# Editing a minibinder against a bacterial carboxymuconolactone decarboxylase family protein

The target is a bacterial carboxymuconolactone decarboxylase family protein.

Target sequence: MEQALAQLLRLRVAQINNCSYCLLVHHAAARTADIPPSKIETLTAWWETHLFTEEERAALAYAEALTRAADATVNSRIQEAHDRMATHFTEDEILEIAAVVINMNIWTRLKLAEGAMPTTAPPV

Starting binder: QRRFDEVISELVRVFTKSERALAVILRKIRTNPGISPADLEADLKAFLEFMAEAEEIDRRARQ

Predicted structure:
Amino acid sequence: MEQALAQLLRLRVAQINNCSYCLLVHHAAARTADIPPSKIETLTAWWETHLFTEEERAALAYAEALTRAADATVNSRIQEAHDRMATHFTEDEILEIAAVVINMNIWTRLKLAEGAMPTTAPPV
Amino acid sequence: QRRFDEVISELVRVFTKSERALAVILRKIRTNPGISPADLEADLKAFLEFMAEAEEIDRRARQ
């Protein structure tokens, strides 16, 4: 899987789950990846810009559906999100993307549970 | 700055490993509807070991 896409997905999951520690880590990771700053800055509203490719938009919608599983208005559309993914990605690629999203969901919840609240900003 | 960048790079590398291990598990479940826990034991162990490695990297960086 493309590393820039993986890092966009990790950062988006951190945003949705409101993990401030994960936000510091994964904003830094996005800056060191080959991700344009404008994509990082607009990621919380990715559907309101033309900056993301159709493949990236499909993956972001899939990540939203998987991450917001408890919200019935979002979860009820997960099959639609998967069908959209299938127009851009192979079944193996979809499994890889699902693994990125699920792994990051586990990680953000572990960090929230342990109380990993940052007290100092990372180096710029 | 170099130390922080190195920690981030290590975390991303370990995340790539845990993600691949999880993808293997997901693929096996999808392709083998009658799969047993024994069939997944090694893959689950690998996933958990990579998660533990990520936690150790994080713990060392916070010292």

All structures and binding effects described here are computed, not measured.

## Step 1: E19P/R27M

In the binder's first helix, Glu19 forms a salt bridge with target Arg10 and rests against Val100 and Asn103. Binder Arg27 pairs with target Asp92 and leans on Leu95.

The interface after E19P/R27M is predicted to be far less stable, so the starting design remains the baseline. No reliable binding pose emerges. Proline probably disrupts the helix, and the edits also remove the charges behind two salt bridges.

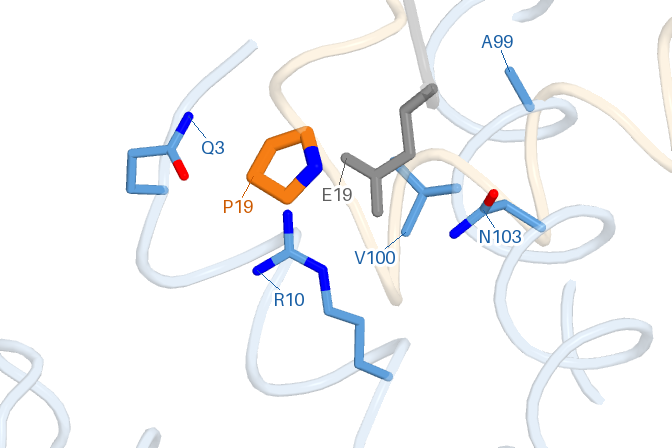
E19P laid onto the baseline pose, with the old side chain gray, the new one orange, and target residues including Arg10, Val100 and Asn103 blue. These views use one predicted model apiece and draw its polar contacts as dashes; the discussion ignores those that don't recur across predictions.

## Step 2: L26Y/F47Y

Binder Leu26 sits on target Ala99, while Phe47, in the binder's second helix, contacts target Ile106.

With these edits, the binder is expected to bind much worse. Tyr26 meets target Leu95 and Ala98 instead of Ala99, while Tyr47 keeps Ile106 and hydrogen-bonds to Asn103. I suspect the ring at 26 fits poorly where leucine sat, though neither edit is tested alone.

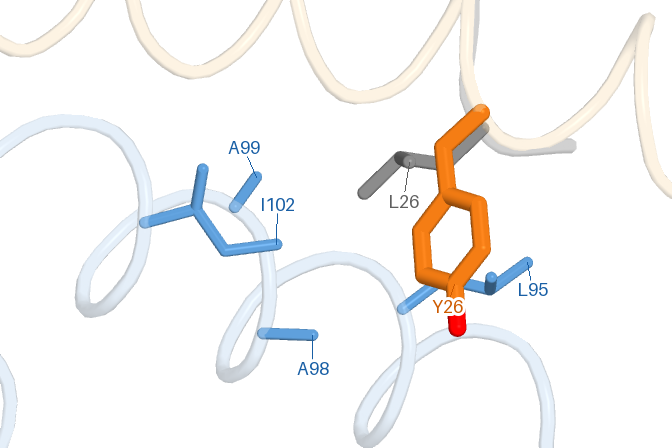
L26Y with target Leu95, Ala98, Ala99 and Ile102.

## Step 3: Q1S/F15M

The binder's terminal Gln1 touches target Pro123, and its first-helix Phe15 lies against target Arg10, His26 and Trp107.

Predicted binding after Q1S/F15M is stronger, and this becomes the baseline. Ser1 keeps Pro123 and adds a backbone-to-backbone hydrogen bond with target Val124. Met15 retains His26 and Trp107 but leaves Arg10, which now hydrogen-bonds to binder Thr16. Binder Phe47 loses its packing against target Ile106. Flexible methionine may give Arg10 room for its new partner, but the gain could also come from the terminus.

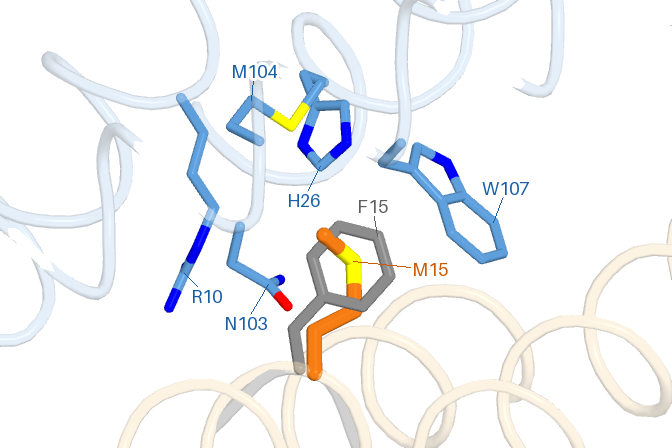
F15M with target Arg10, His26, Met104 and Trp107.

## Step 4: F4M/R27L

Binder Phe4, early in the first helix, nestles against target Ala28, Pro122 and Pro123. Binder Arg27 engages target Asp92 and Leu95.

The modelled interface after F4M/R27L is far less stable. Met4 finds no lasting contact, and Leu27 keeps only Leu95. Losing the ring against the prolines, the salt bridge, or both could explain the drop.

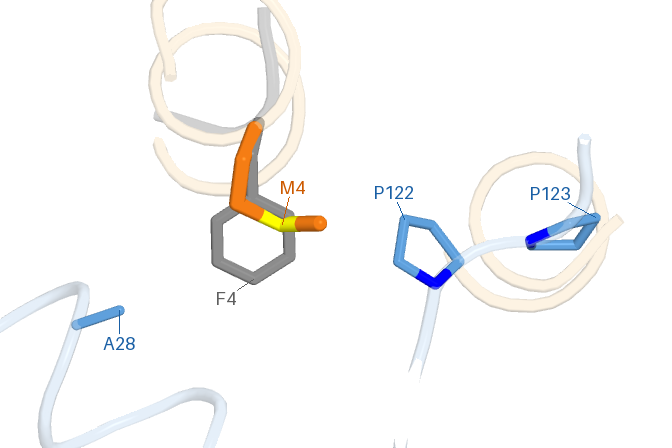
F4M with target Ala28, Pro122 and Pro123.

## Step 5: A23G/F47Y/E55Q/D58W

Binder Ala23 and Phe47 only graze the target. In the binder's second helix, Glu55 and Asp58 both pair with target Lys111, close to the like-charged Glu114. Asp58 also hydrogen-bonds to target Tyr21 and contacts it and Trp107.

If these edits are made, the binder is predicted to bind much worse, and it cannot be placed with confidence. Removing both partners of Lys111 probably costs more than any repulsion it relieves, and glycine may loosen the first helix.

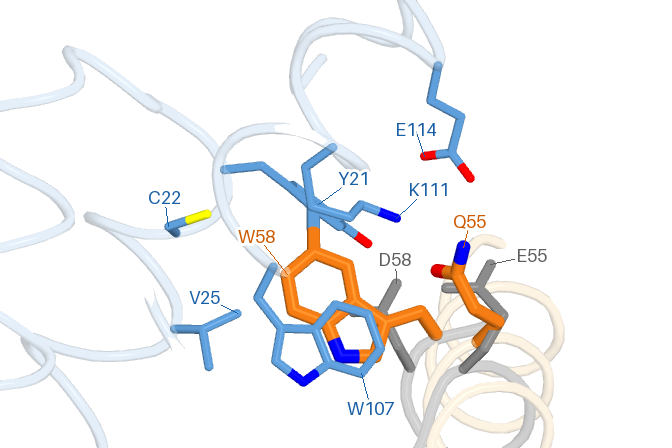
D58W and E55Q with target Tyr21, Trp107, Lys111 and Glu114.

## Step 6: R30Y/R62Q

Binder Arg30 pairs with target Glu91 and touches Leu95. At the other end of the interface, binder Arg62 pairs with target Glu114 and touches Tyr21, near the like-charged Lys111.

Computed binding after R30Y/R62Q is far weaker. Tyr30 and Gln62 preserve the packing, and binder Met51 gains target Ile106, but both salt bridges disappear. Packing alone apparently cannot replace those charge pairs.

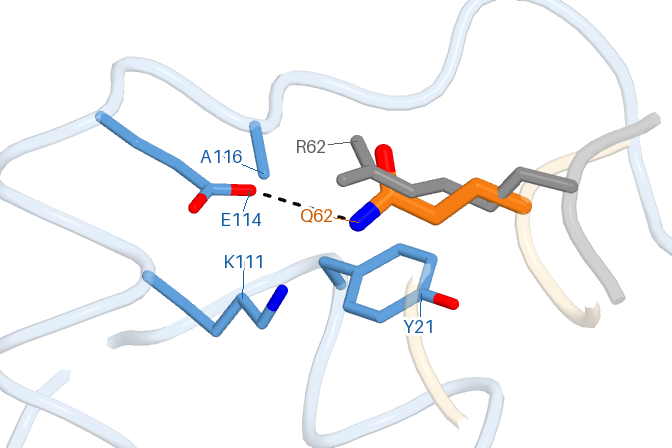
R62Q with target Tyr21, Lys111, Glu114 and Ala116.

## Step 7: F4R/R27M

Binder Phe4 occupies the patch of target Ala28, Pro122 and Pro123, and binder Arg27 reaches across target Leu95 to Asp92.

The interface after F4R/R27M is predicted to be less stable. Arg4 makes no steady contact, and Met27 touches both former partners without a salt bridge. As in step 4, the ring and the charge go together, so I cannot divide the loss between them.

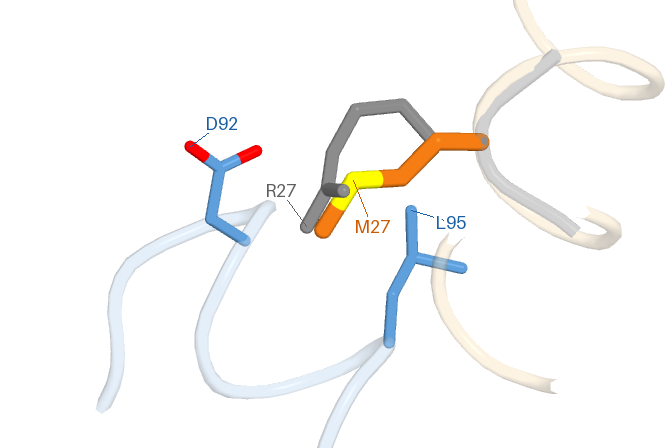
R27M with target Asp92 and Leu95.

## Step 8: E19N/D58E

Binder Glu19 pairs with target Arg10, while binder Asp58 links target Tyr21 and Lys111 and touches Trp107.

With E19N/D58E, the binder is expected to bind far worse, and its pose is uncertain. The edits look mild, but asparagine is shorter than glutamate and uncharged, and an extra methylene at 58 may misalign the carboxylate with its partners.

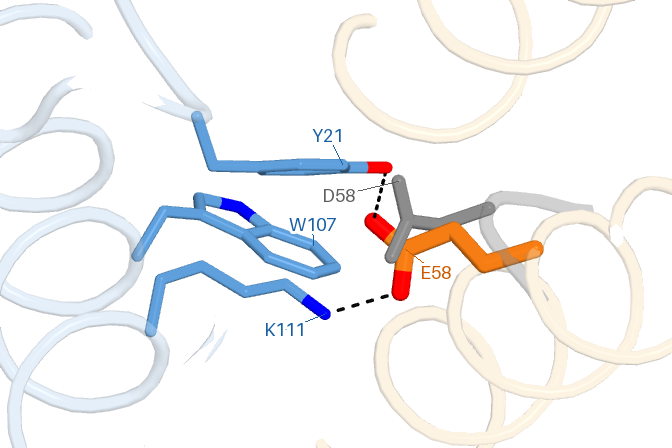
D58E with target Tyr21, Trp107 and Lys111.

## Step 9: F4Y/D5N/E19Q/L26Q

Along the binder's first helix, Phe4 contacts target Ala28 and the two prolines, Asp5 brushes target Thr32, Glu19 pairs with target Arg10, and Leu26 covers target Ala99.

Predicted binding after these edits is much weaker, with no dependable pose to inspect. Neutralizing position 19 and putting an amide at the nonpolar contact of 26 are both plausible causes.

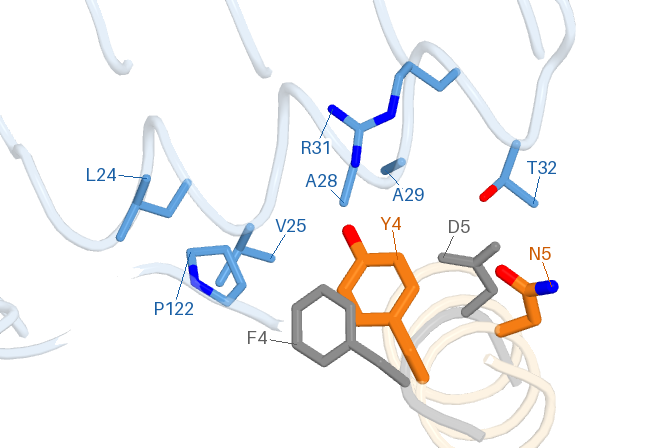
F4Y and D5N laid onto the baseline pose, with target Ala28, Thr32 and Pro122.

## Step 10: D5W/S9Y/T16Q/R27L

Binder Asp5 and Ser9 skim target Thr32. Binder Thr16 hydrogen-bonds to target Arg10, and binder Arg27 pairs with target Asp92.

The computed interface is far less stable, and its contacts cannot be assigned reliably. Position 27 again loses its charge, though the two bulky rings or the replacement of Thr16 could also contribute.

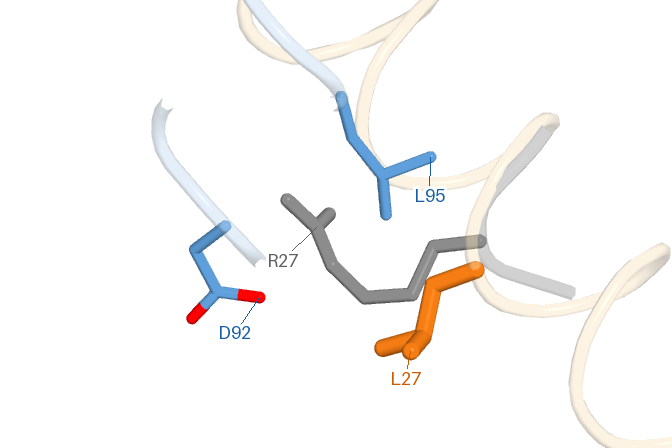
R27L laid onto the baseline pose, with target Asp92 and Leu95.

## Step 11: D5E/L11F/L22K/R62S

Binder Asp5 and Leu11 lightly touch target Thr32 and Val25, respectively. Binder Leu22 sits among target Ala99, Ile102 and Asn103, and binder Arg62 engages target Tyr21 and Glu114.

If these edits are made, the binder is predicted to bind much worse. No convincing complex forms. Lysine at 22 would bring a charge into a largely nonpolar site, and serine at 62 cannot make a salt bridge, so either may be responsible.

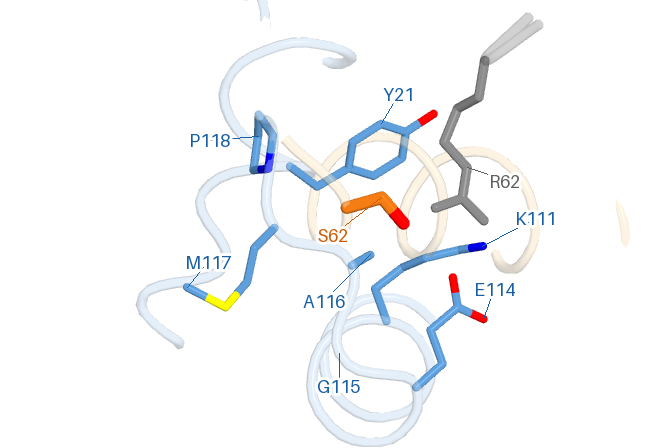
R62S laid onto the baseline pose, with target Tyr21, Lys111, Glu114 and Ala116.

## Step 12: S9Q/R27K/A54D/D58Y

Binder Ser9 grazes target Thr32, and binder Arg27 pairs with target Asp92. In the binder's second helix, Ala54 rests on target Trp107, while Asp58 bonds to target Tyr21 and Lys111.

Modelled binding after these edits is far weaker. Gln9 has no stable contact, and Lys27 preserves arginine's contacts. Asp54 puts a charge against Trp107, and Tyr58 merely packs against Tyr21. Despite some added packing elsewhere, binder Thr16 and Arg62 lose their bonds to target Arg10 and Glu114. The second-helix edits look the likelier cause.

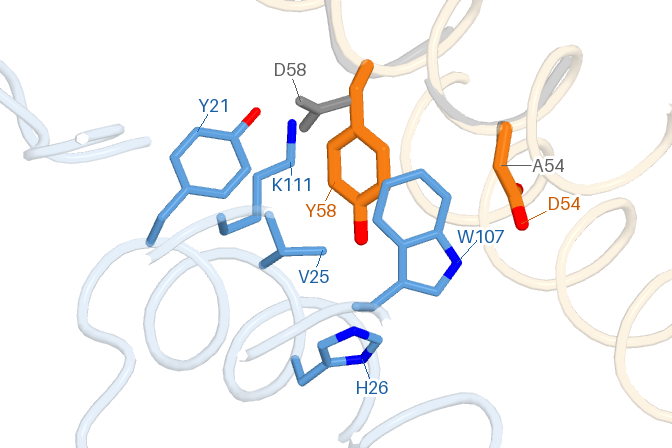
D58Y and A54D with target Tyr21, Trp107 and Lys111.

## Step 13: I8V/R27K

In the binder's first helix, Ile8 lies against target Ala28 and Ala29, and Arg27 contacts target Asp92 and Leu95.

The interface after I8V/R27K is predicted to be more stable, and both edits enter the baseline. Val8 keeps the alanines and adds target Val25, while Lys27 maintains the salt bridge and packing. Binder Phe4 and Met51 lose contact with target Pro123 and Trp107, respectively. The smaller valine may seat better on the target helix, although lysine could share the credit.

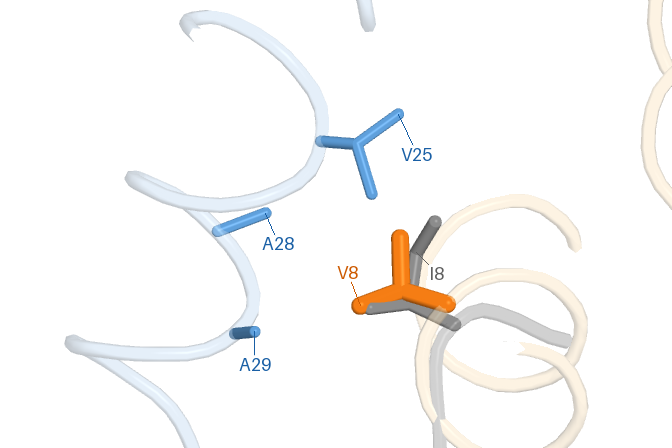
I8V with target Val25, Ala28 and Ala29.

## Step 14: L11Q/F47W/A54L/A61I

Binder Leu11 just reaches target Val25, and binder Phe47 brushes target Asn103 and Ile106. Further along the binder's second helix, Ala54 touches target Trp107, and Ala61 has no consistent partner.

With these edits, the binder is expected to bind better, and all four join the baseline. Trp47 hydrogen-bonds to Asn103 and packs against Ile106, Leu54 lies on Trp107, and Ile61 reaches target Tyr21 and Val25. Gln11 remains peripheral. Binder Met15 also gains target Arg10 and Met104, and binder Leu26 gains target Leu95. Larger hydrophobic side chains probably fill space along the second helix, though no single edit is isolated.

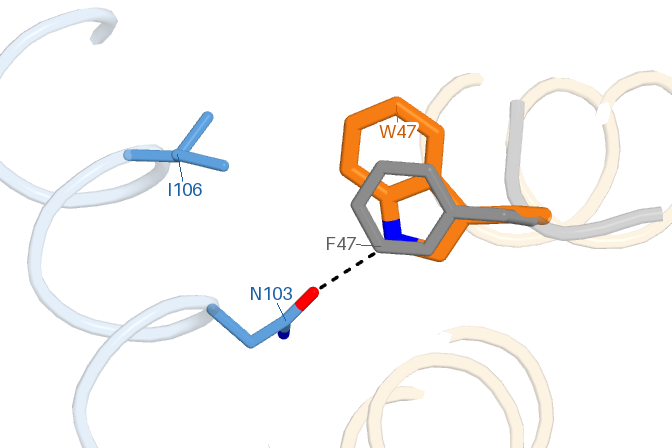
F47W with target Asn103 and Ile106.

## Step 15: E19I/L26V/K27R/R62K

Binder Glu19, Lys27 and Arg62 pair with target Arg10, Asp92 and Glu114, respectively. Binder Leu26 covers target Leu95 and Ala99.

Predicted binding after these edits is much weaker, and the pose is unresolved. Since the edits at 27 and 62 conserve charge, I would look first to the missing carboxylate at 19, then to valine's shorter reach at 26.

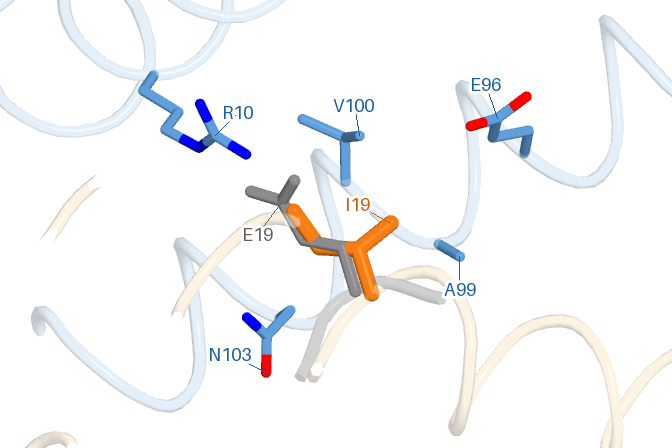
E19I with target Arg10, Val100 and Asn103.

## Step 16: V12T/S18A

In the binder's first helix, Val12 loosely touches target Gln7, Arg10 and Ala29, and Ser18 hydrogen-bonds to target Asn103.

The modelled interface is about as stable as before, so the baseline stays. Thr12 gains a hydrogen bond to Gln7, while Ala18 gives up the one to Asn103. Binder Ser1 regains its backbone bond to target Val124, but binder Val8 loses target Val25, and binder Arg30 loses the salt bridge it now makes with target Asp92. Gains and losses may simply cancel.

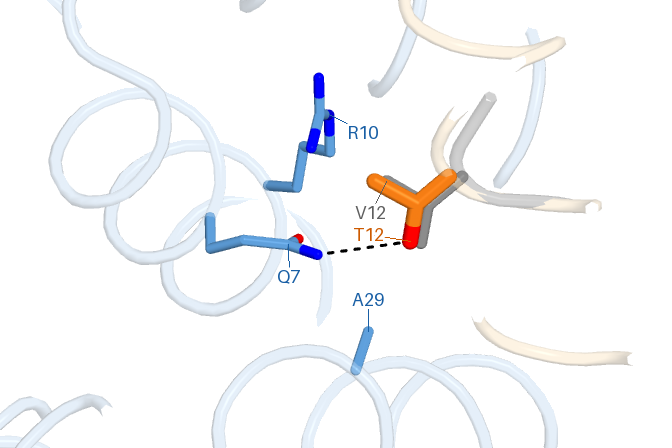
V12T with target Gln7, Arg10 and Ala29.

## Step 17: E6R/E56A

Binder Glu6 and Glu56, one in each helix, make no sustained contact with the target.

If E6R/E56A is made, the binder is predicted to bind about equally well, and the baseline is kept. Neither new side chain engages the target, which probably explains why the change in charge matters so little.

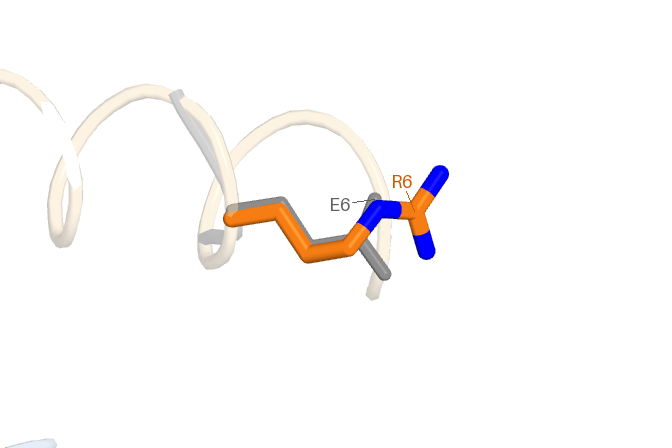
E6R, with no target residue close enough to draw.

## Step 18: V12T/L26Y/M51Y/L54T

Binder Val12 and Met51 make only glancing contacts. Binder Leu26 rests on target Leu95 and Ala99, and binder Leu54 on target Trp107.

Computed binding after these edits is far weaker. Tyr51 packs against target Trp107 and Leu110, Thr54 keeps Trp107, and Thr12 stays marginal. Tyr26 loses Ala99, as in step 2. Binder Met15 also loses target Arg10 and Met104, and binder Arg30 its bridge to target Asp92. The tyrosines may prop the surfaces apart, and threonine offers Trp107 less nonpolar surface.

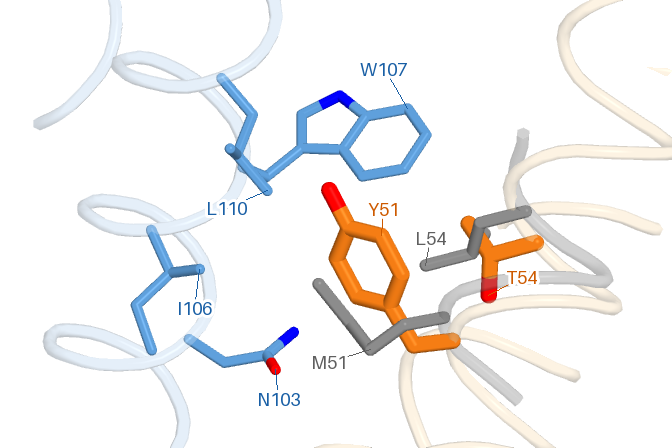
M51Y and L54T with target Asn103, Ile106, Trp107 and Leu110.

## The final design and what the target wants

The best design comes from step 14. It carries Q1S/I8V/L11Q/F15M/R27K/F47W/A54L/A61I and is predicted to bind far better than the start, with a confidently modelled interface.

Final binder: SRRFDEVVSEQVRVMTKSERALAVILKKIRTNPGISPADLEADLKAWLEFMAELEEIDRRIRQ

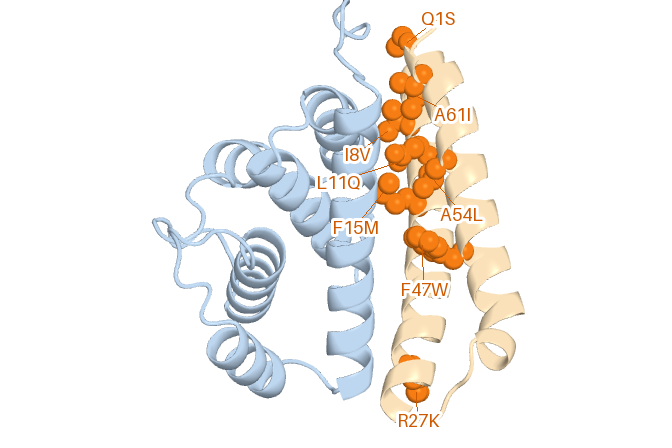
The final complex, with the target pale blue, the binder pale orange, and side chains that differ from the start as orange spheres.

Because edits always come in groups, preferences at single positions are inferences. Along the binder's first helix, the predictions favor closely fitted nonpolar side chains: Phe4 against the target's two prolines, a compact Val8 on target Val25, Ala28 and Ala29, a flexible Met15 beside target His26 and Trp107, and leucines at 22 and 26 around target Ala99. The second helix appears to have room for more bulk, with Trp47 at target Asn103 and Ile106, Leu54 on target Trp107, and Ile61 on target Tyr21 and Val25.

Around this packing, they favor matched charges: Glu19 for target Arg10, lysine or arginine at 27 and Arg30 for target Glu91 and Asp92, Glu55 and Asp58 for target Lys111, and Arg62 for target Glu114. Every variant that replaces binder Phe4, Glu19, Leu26, Asp58 or Arg62, or neutralizes position 27, is predicted to bind worse, whereas binder positions 6, 12, 18 and 56 can tolerate change. The predictions argue against trading salt bridges for packing alone, placing charges at binder positions 22 or 54, forcing a ring into 26, or putting proline or glycine in the middle of the first helix.